How does a small helical protein cover an oily patch ringed with charges? This site on a DUF4065 domain protein from Campylobacterales is largely helical, with aliphatic and aromatic side chains lying close to acidic and basic ones. The 70-residue minibinder must bury the hydrocarbon while leaving each charge a partner or access to water. All structures and binding effects here are computed, and none has been measured.

Target sequence: MKKHEAIIAYIVKHFRESGVVKTKLLKLLWFAHREFMYAYSKNLSELKFIKLPHGPVPKIKEAQKTLDHEKILSKIIDDGILKLENRNGYDYFLCNIDIDVDKFFEPSEICILDETLYELENLSATKLSELSHDSQWNALNMGDTMLVESVFLRDVVEIPESELETLRAKYL

Starting binder: MSEEEELTEEERDKEILEELIIIKKEAQYIIKYFIKEAANGDDEARKQLRETLKSMRQIYKELKEILEEN

Folding the sequences together gives this model.
């Protein structure tokens, strides 16, 4: 089991028997990487992210191939780590194996994963997708790489310019 | 408070606001134009980007706090 696979499995296992749909899983993966970068100035995993319509999705380079998010998830299913259950026409990811947390994760990584999950677990896939459409997402073209490091500018670029212009007019 | 202090503080606040606007525009420029370049760079380029972005965040935060305290 690779590091990024363990992270994905950890997120899915959090939802127990309820499972989690693909879009929500992929957004939680993005936000966990962002929060880890914000707290520790380090990447949580080797995953890279790209712009798609519902927000950032992961990709990874293995040997001389690039695996997109569909292939990443298919591999984890084929390896027996995750499974899909169709419920009323929707596919839910479930994790039925035990994850040896001490083998795969440092305490700081678990802290960030748990905090991310507790903050976002009750948001819908639609709401999480909307939250991921930040200033970076809007500035890029579909398929462009989205850098996790943009999290450091979250408090700078997400303030409306109209708010600053209102303050400027007050002092001019 | 004296009238001199109010006028000086107003001039300082105006300069701080201009710096916040400049930093915000620089951050927007970085997101639009430099993030792609850093994404294709090596690990050292990404480390340098991290430190630059952290510094901009810290400066912005400090200036904004000064402005809001007045």
């Amino acid at each position: 089991m690779k590091k990024h696979e363990a992270i994905i499995a950890y997120i899915v296992k959090h939802f127990r028997e309820s499972g989690v749909v693909k879009t929500k899983l992929l957004k939680l993966l993005w936000f966990a990487h962002r929060e880890f970068m914000y707290a520790y100035s380090k990447n949580l995993s080797e995953l890279k992210f790209i712009k798609l319509p519902h927000g950032p999705v992961p990709k990874i380079k293995e040997a001389q191939k690039t695996l997109d998010h569909e292939k990443i998830l298919s591999k984890i299913i084929d390896d027996g780590i995750l499974k899909l259950e169709n419920r009323n026409g929707y596919d839910y990811f479930l994790c039925n194996i035990d994850i040896d947390v001490d083998k795969f994760f440092e305490p700081s990584e678990i802290c960030i994963l748990d905090e991310t999950l507790y903050e976002l677990e009750n948001l819908s896939a639609t709401k999480l997708s909307e939250l991921s459409h930040d200033s970076q997402w809007n500035a890029l073209n579909m398929g462009d790489t989205m850098l996790v490091e943009s999290v450091f500018l979250r408090d700078v670029v997400e303030i409306p310019e109209s708010e600053l212009e209102t303050l400027r007019a007050k002092y001019l | 408070m004296s009238e001199e202090e109010e006028l000086t503080e107003e001039e300082r606040d105006k300069e701080i606001l201009e710096e916040l606007i400049i930093i915000k525009k620089e951050a927007q420029y970085i997101i639009k134009y430099f993030i792609k370049e850093a994404a294709n760079g090596d690990d050292e380029a990404r480390k340098q980007l991290r430190e630059t972005l952290k510094s901009m965040r810290q400066i912005y935060k400090e200036l904004k706090e000064i402005l809001e305290e007045n």

Every substitution is in the binder. Each mutant is built on and compared with the incumbent, the best design so far, and its substitutions carry forward only if it takes over.

## Mutant 1: R57H

Gain, loss or no change from R57H?

Prediction: No change. On helix 2, histidine keeps arginine's hydrogen bond to target Y38 and its packing against Y38 and F152. The salt bridge to target D155 disappears, so it seems dispensable.

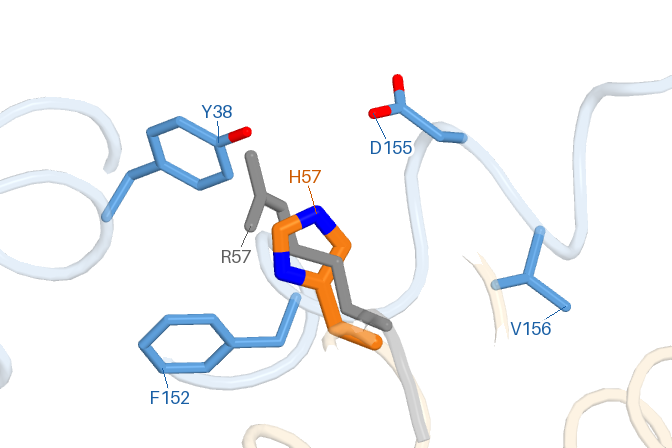
R57H beside target Y38, F152 and D155, with the old side chain gray, the new one orange and target residues blue. Only one of the repeated predictions is pictured each time, with dashes for its possible hydrogen bonds; the text counts only contacts that most of the models share.

## Mutant 2: L49V

Does binding rise after L49V?

Prediction: No, it stays flat. Leucine and valine alike only graze target L147 from helix 2, so shortening the side chain probably sacrifices little.

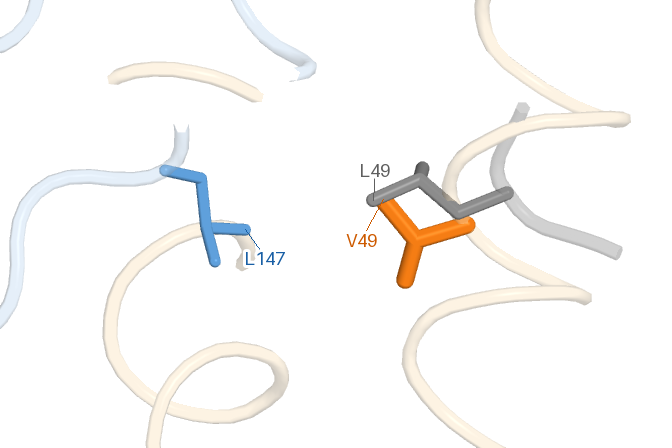
L49V beside target L147.

## Mutant 3: I31V and R57K

In which direction do I31V and R57K push binding?

Prediction: Nowhere; it stays put. On helix 1, position 31 trades target Q136 and L153 for S135 and V157. Lysine at 57 still lies against target Y38 and F152 but lacks arginine's hydrogen bond and salt bridge, again suggesting that these add little.

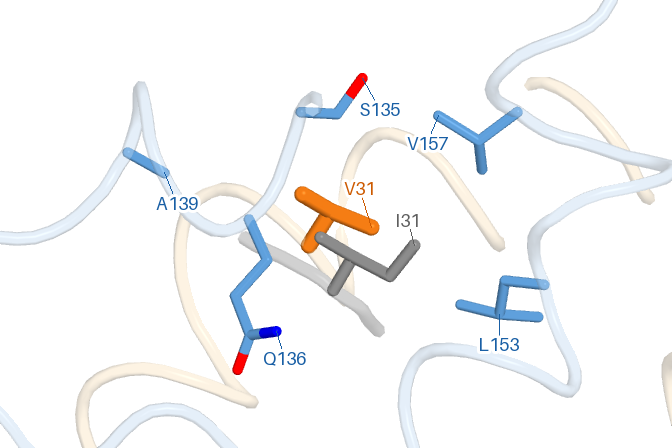
I31V among target S135, Q136, L153 and V157.

## Mutant 4: D13N

What happens to binding when the binder carries D13N?

Prediction: Binding probably improves, and this mutant becomes the incumbent. Either side chain rests on target Y171 from helix 1, while binder M56 gains contact with target L153. Removing a negative charge beside an aromatic ring may make burial easier, though the local contacts do not settle the cause.

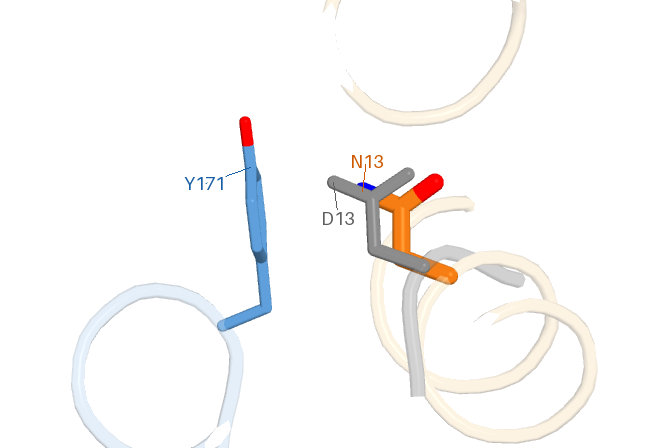
D13N beside target Y171.

## Mutant 5: K47E and Y60T

Do K47E and Y60T help or hurt?

Prediction: They hurt. Both lie on helix 2, where position 47 has no lasting target contact in either form. Tyrosine at 60 spans target V156 and I159, whereas threonine reaches only V156. That lost coverage is a plausible cause, although this pair cannot separate the two effects.

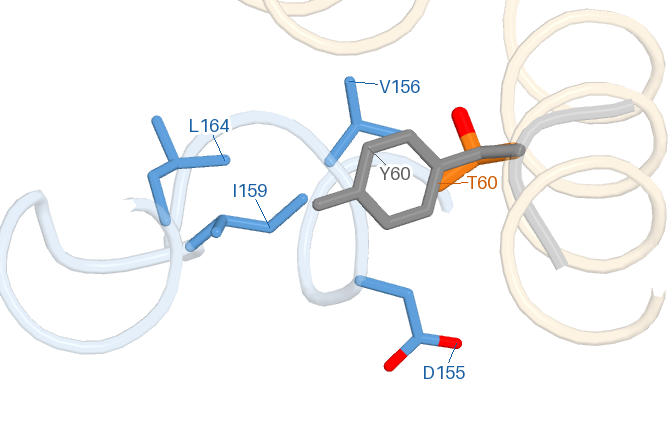
Y60T near target V156 and I159.

## Mutant 6: A27S and E68D

Gain, loss or no change from A27S with E68D?

Prediction: Loss. On helix 1, alanine at 27 touches target L153 and V156, and serine keeps only L153. On helix 2, either acid at 68 merely skims target L167 and Y171. A hydroxyl may suit the oily patch poorly, but both substitutions also tend to weaken helices.

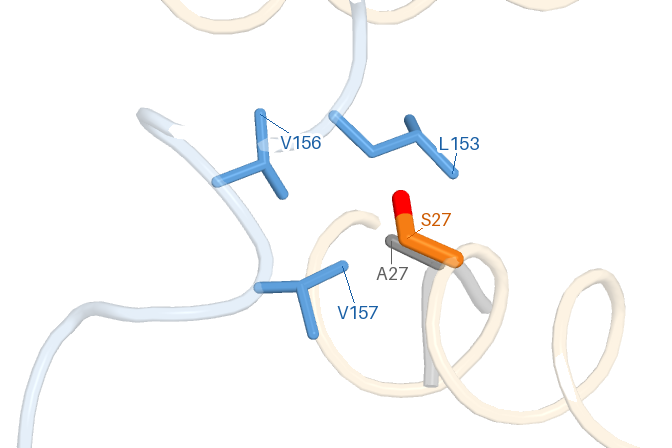
A27S near target L153, V156 and V157.

## Mutant 7: K14E and K64Y

Does binding rise after K14E and K64Y?

Prediction: No, it stays flat. Glutamate at 14, on helix 1, keeps contact with target L172 and adds a salt bridge to R168. Tyrosine at 64, on helix 2, gives up a salt bridge to target E163 and leans on L167. The gains and losses may cancel.

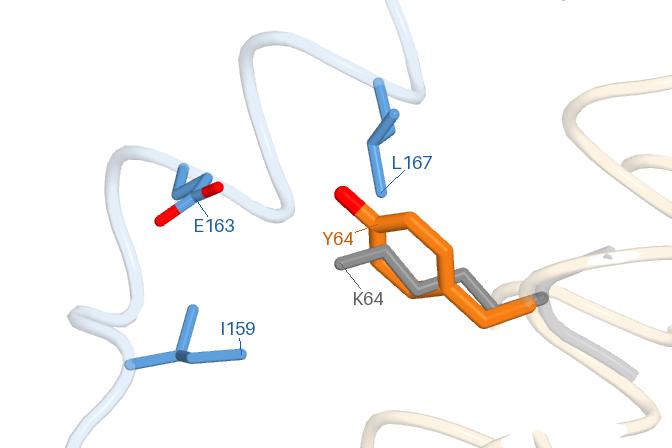
K64Y near target I159, E163 and L167.

## Mutant 8: L17I and R57F

In which direction do L17I and R57F push binding?

Prediction: Downward. In the incumbent, L17 on helix 1 meets target L167, R168 and L172, and binder R57 covers target Y38 and F152. The mutant cannot be placed reliably on the target, so contacts cannot show which substitution is responsible.

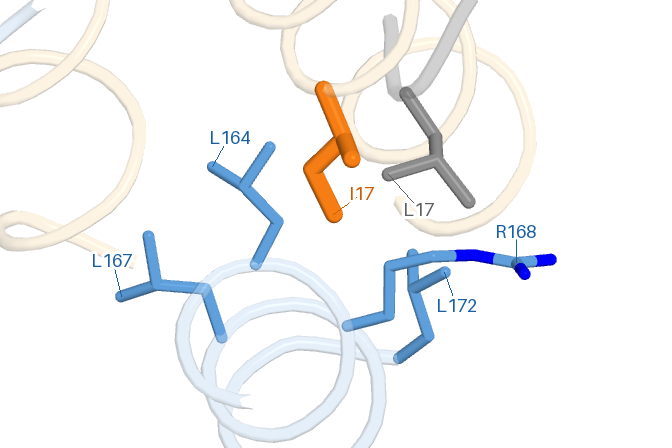
L17I with target L167, R168 and L172.

## Mutant 9: K14R

What happens to binding when the binder carries K14R?

Prediction: Binding probably stays level. Arginine preserves lysine's positive charge, long stem and contact with target L172.

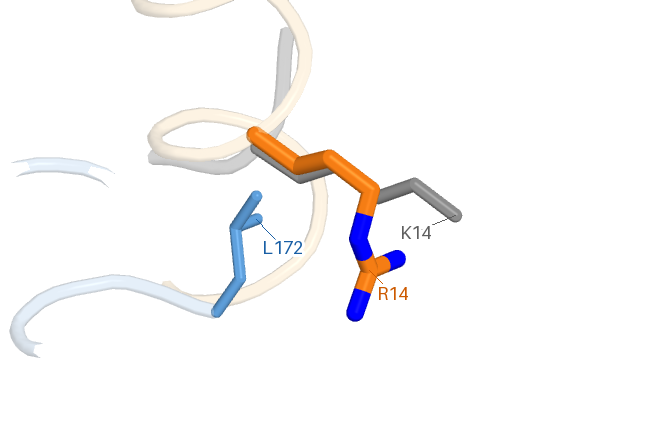
K14R beside target L172.

## Mutant 10: L53E

Does L53E help or hurt?

Prediction: It hurts. This helix 2 leucine nestles among target E149, F152 and L153. Glutamate retains only F152 and brings its charge near target D155, so lost packing and repulsion are both likely costs.

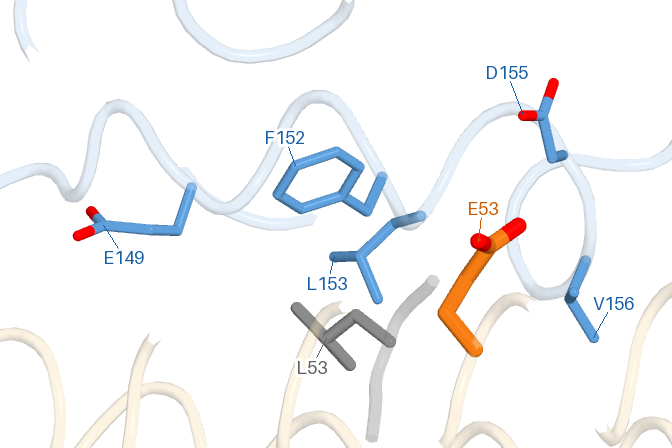
L53E among target E149, F152, L153 and D155.

## Mutant 11: R57L

Gain, loss or no change from R57L?

Prediction: No change. Leucine covers target Y38 and F152 as arginine does. Together with the histidine and lysine results, this suggests that position 57 can meet those rings without needing a charge.

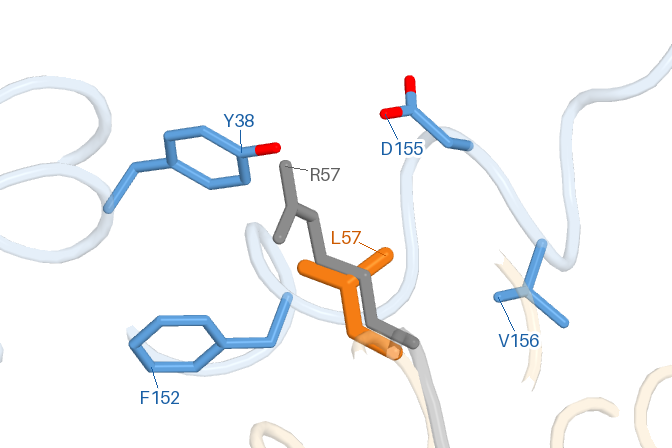
R57L beside target Y38 and F152.

## Mutant 12: I35F and K64R

Does binding rise after I35F and K64R?

Prediction: Yes, it rises sharply, and both substitutions enter the incumbent. On helix 1, phenylalanine keeps isoleucine's contacts with target Q136 and L147 and also reaches S150. Arginine at 64 preserves the salt bridge to target E163, and binder R50 gains a hydrogen bond to the backbone of target S41. The ring may fill its space better, but neither substitution is tested alone.

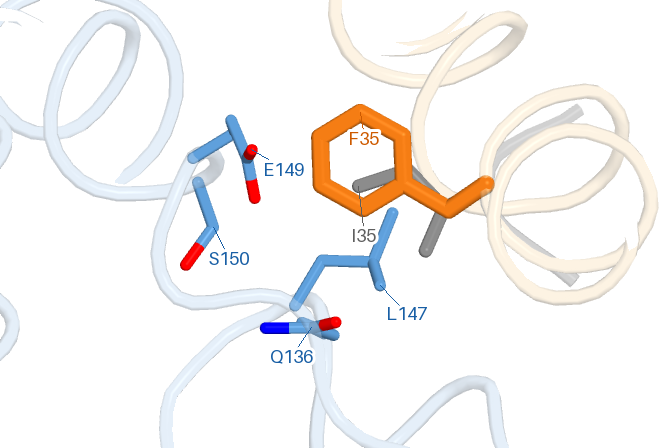
I35F among target Q136, L147 and S150.

## Mutant 13: Y60T

In which direction does Y60T alone push binding?

Prediction: Steeply downward. Threonine again holds target V156 and loses I159, while binder R50 loses its hydrogen bond to target S41. With the substitution now isolated, tyrosine's reach across this hydrophobic surface looks important.

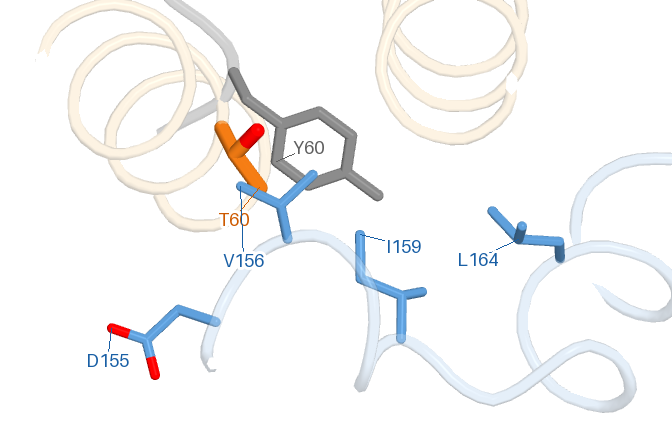
Y60T with target V156, I159 and L164.

## Mutant 14: I31H and K32L

What happens to binding when the binder carries I31H and K32L?

Prediction: Binding probably deteriorates greatly. Histidine keeps isoleucine's contacts with target Q136, L153 and V157 and adds S135. Next door on helix 1, leucine settles onto target A139, which lysine only brushes. These added contacts do not explain the loss, though burying a polar ring against hydrocarbon might.

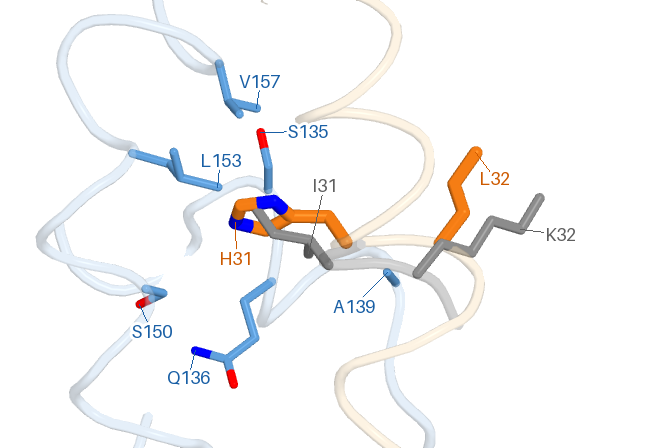
I31H and K32L near target S135, Q136, A139, L153 and V157.

## Mutant 15: A27P

Does A27P help or hurt?

Prediction: It hurts badly. Position 27 shifts from target L153 to S135, and binder I31, L53 and R57 lose touch with target V157, E149 and F152, respectively. Proline cannot donate a backbone hydrogen bond, so it probably distorts helix 1 and unsettles the wider interface.

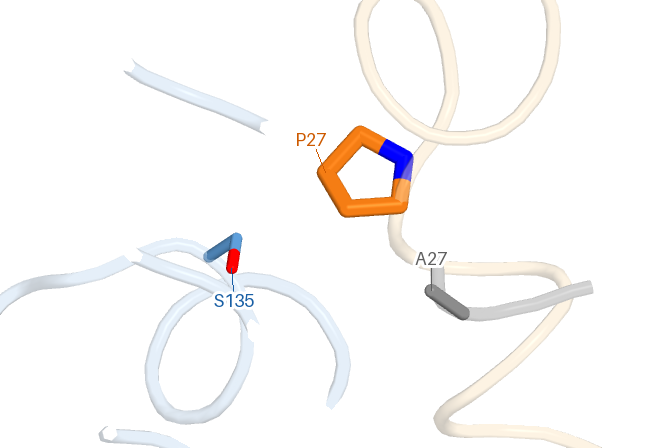
A27P near target S135, with the old binder laid onto the new pose.

## Mutant 16: F35E and L67F

Gain, loss or no change from F35E with L67F?

Prediction: A large loss. In the incumbent, F35 lies against target Q136, L147 and S150, and L67 on binder helix 2 touches target Y171. The mutant's binding position is too uncertain to interpret. Swapping a packed ring for a charge could be costly, but the extra bulk at 67 may contribute.

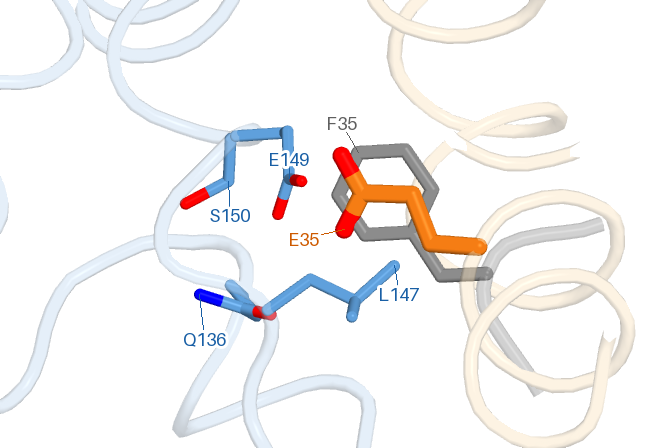
F35E with target Q136, L147, E149 and S150.

## Mutant 17: M56I

Does binding rise after M56I?

Prediction: Yes, it rises, and this mutant becomes the incumbent. From helix 2, methionine scarcely reaches target L153, whereas isoleucine sits against it. The stiffer, branched side chain probably fits that leucine more snugly. Binder R46 also gains packing with target E149.

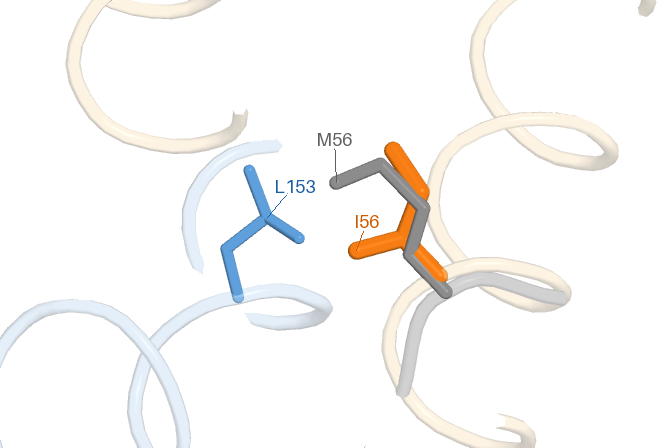
M56I beside target L153.

## Mutant 18: A27G

In which direction does A27G push binding?

Prediction: Nowhere; it stays put. Alanine's packing against target L153 gives way to glancing contact with L153 and V157. The methyl group seems dispensable, so this position may mainly need to stay out of the way.

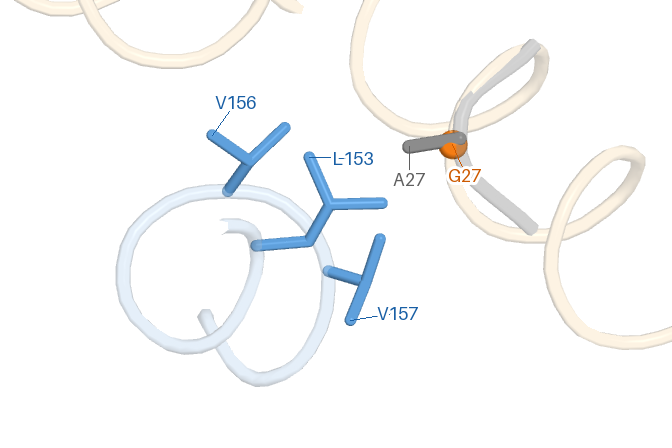
A27G near target L153, V156 and V157.

## What does this target want from a binder?

The best design is mutant 17, carrying D13N, I35F, M56I and K64R. It is predicted to bind far better than the start, with a confidently modelled interface.

Final binder: MSEEEELTEEERNKEILEELIIIKKEAQYIIKYFFKEAANGDDEARKQLRETLKSIRQIYKELREILEEN

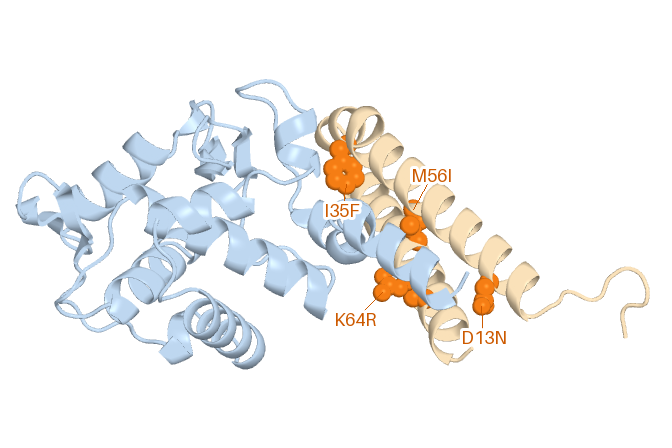
The final complex, with the target pale blue, the binder pale orange and side chains that differ from the start as orange spheres.

The predictions favor a hydrophobic centre, with binder I31, L53 and I56 gathered around target L153 and alanine or glycine at 27. They favor aromatic side chains on its flanks: binder Y60 over target V156, and binder F35, which arrives together with R64, against target L147 and S150.

Toward the edges, they prefer neutral asparagine to aspartate at binder position 13, beside target Y171, while binder L17 and L67 supply nearby packing. In the model, binder K24 pairs with target E161, binder R46 and R50 with target E149, and binder R64 with target E163, though no substitution tests these bridges in isolation. Binder positions 14, 49 and 57 tolerate some variation.

The predictions argue against an acid at 53, proline at 27 and shrinking Y60 to threonine. Serine at 27, histidine at 31, glutamate at 35 and the L17I and R57F combination also merit caution, although that evidence comes only from paired substitutions.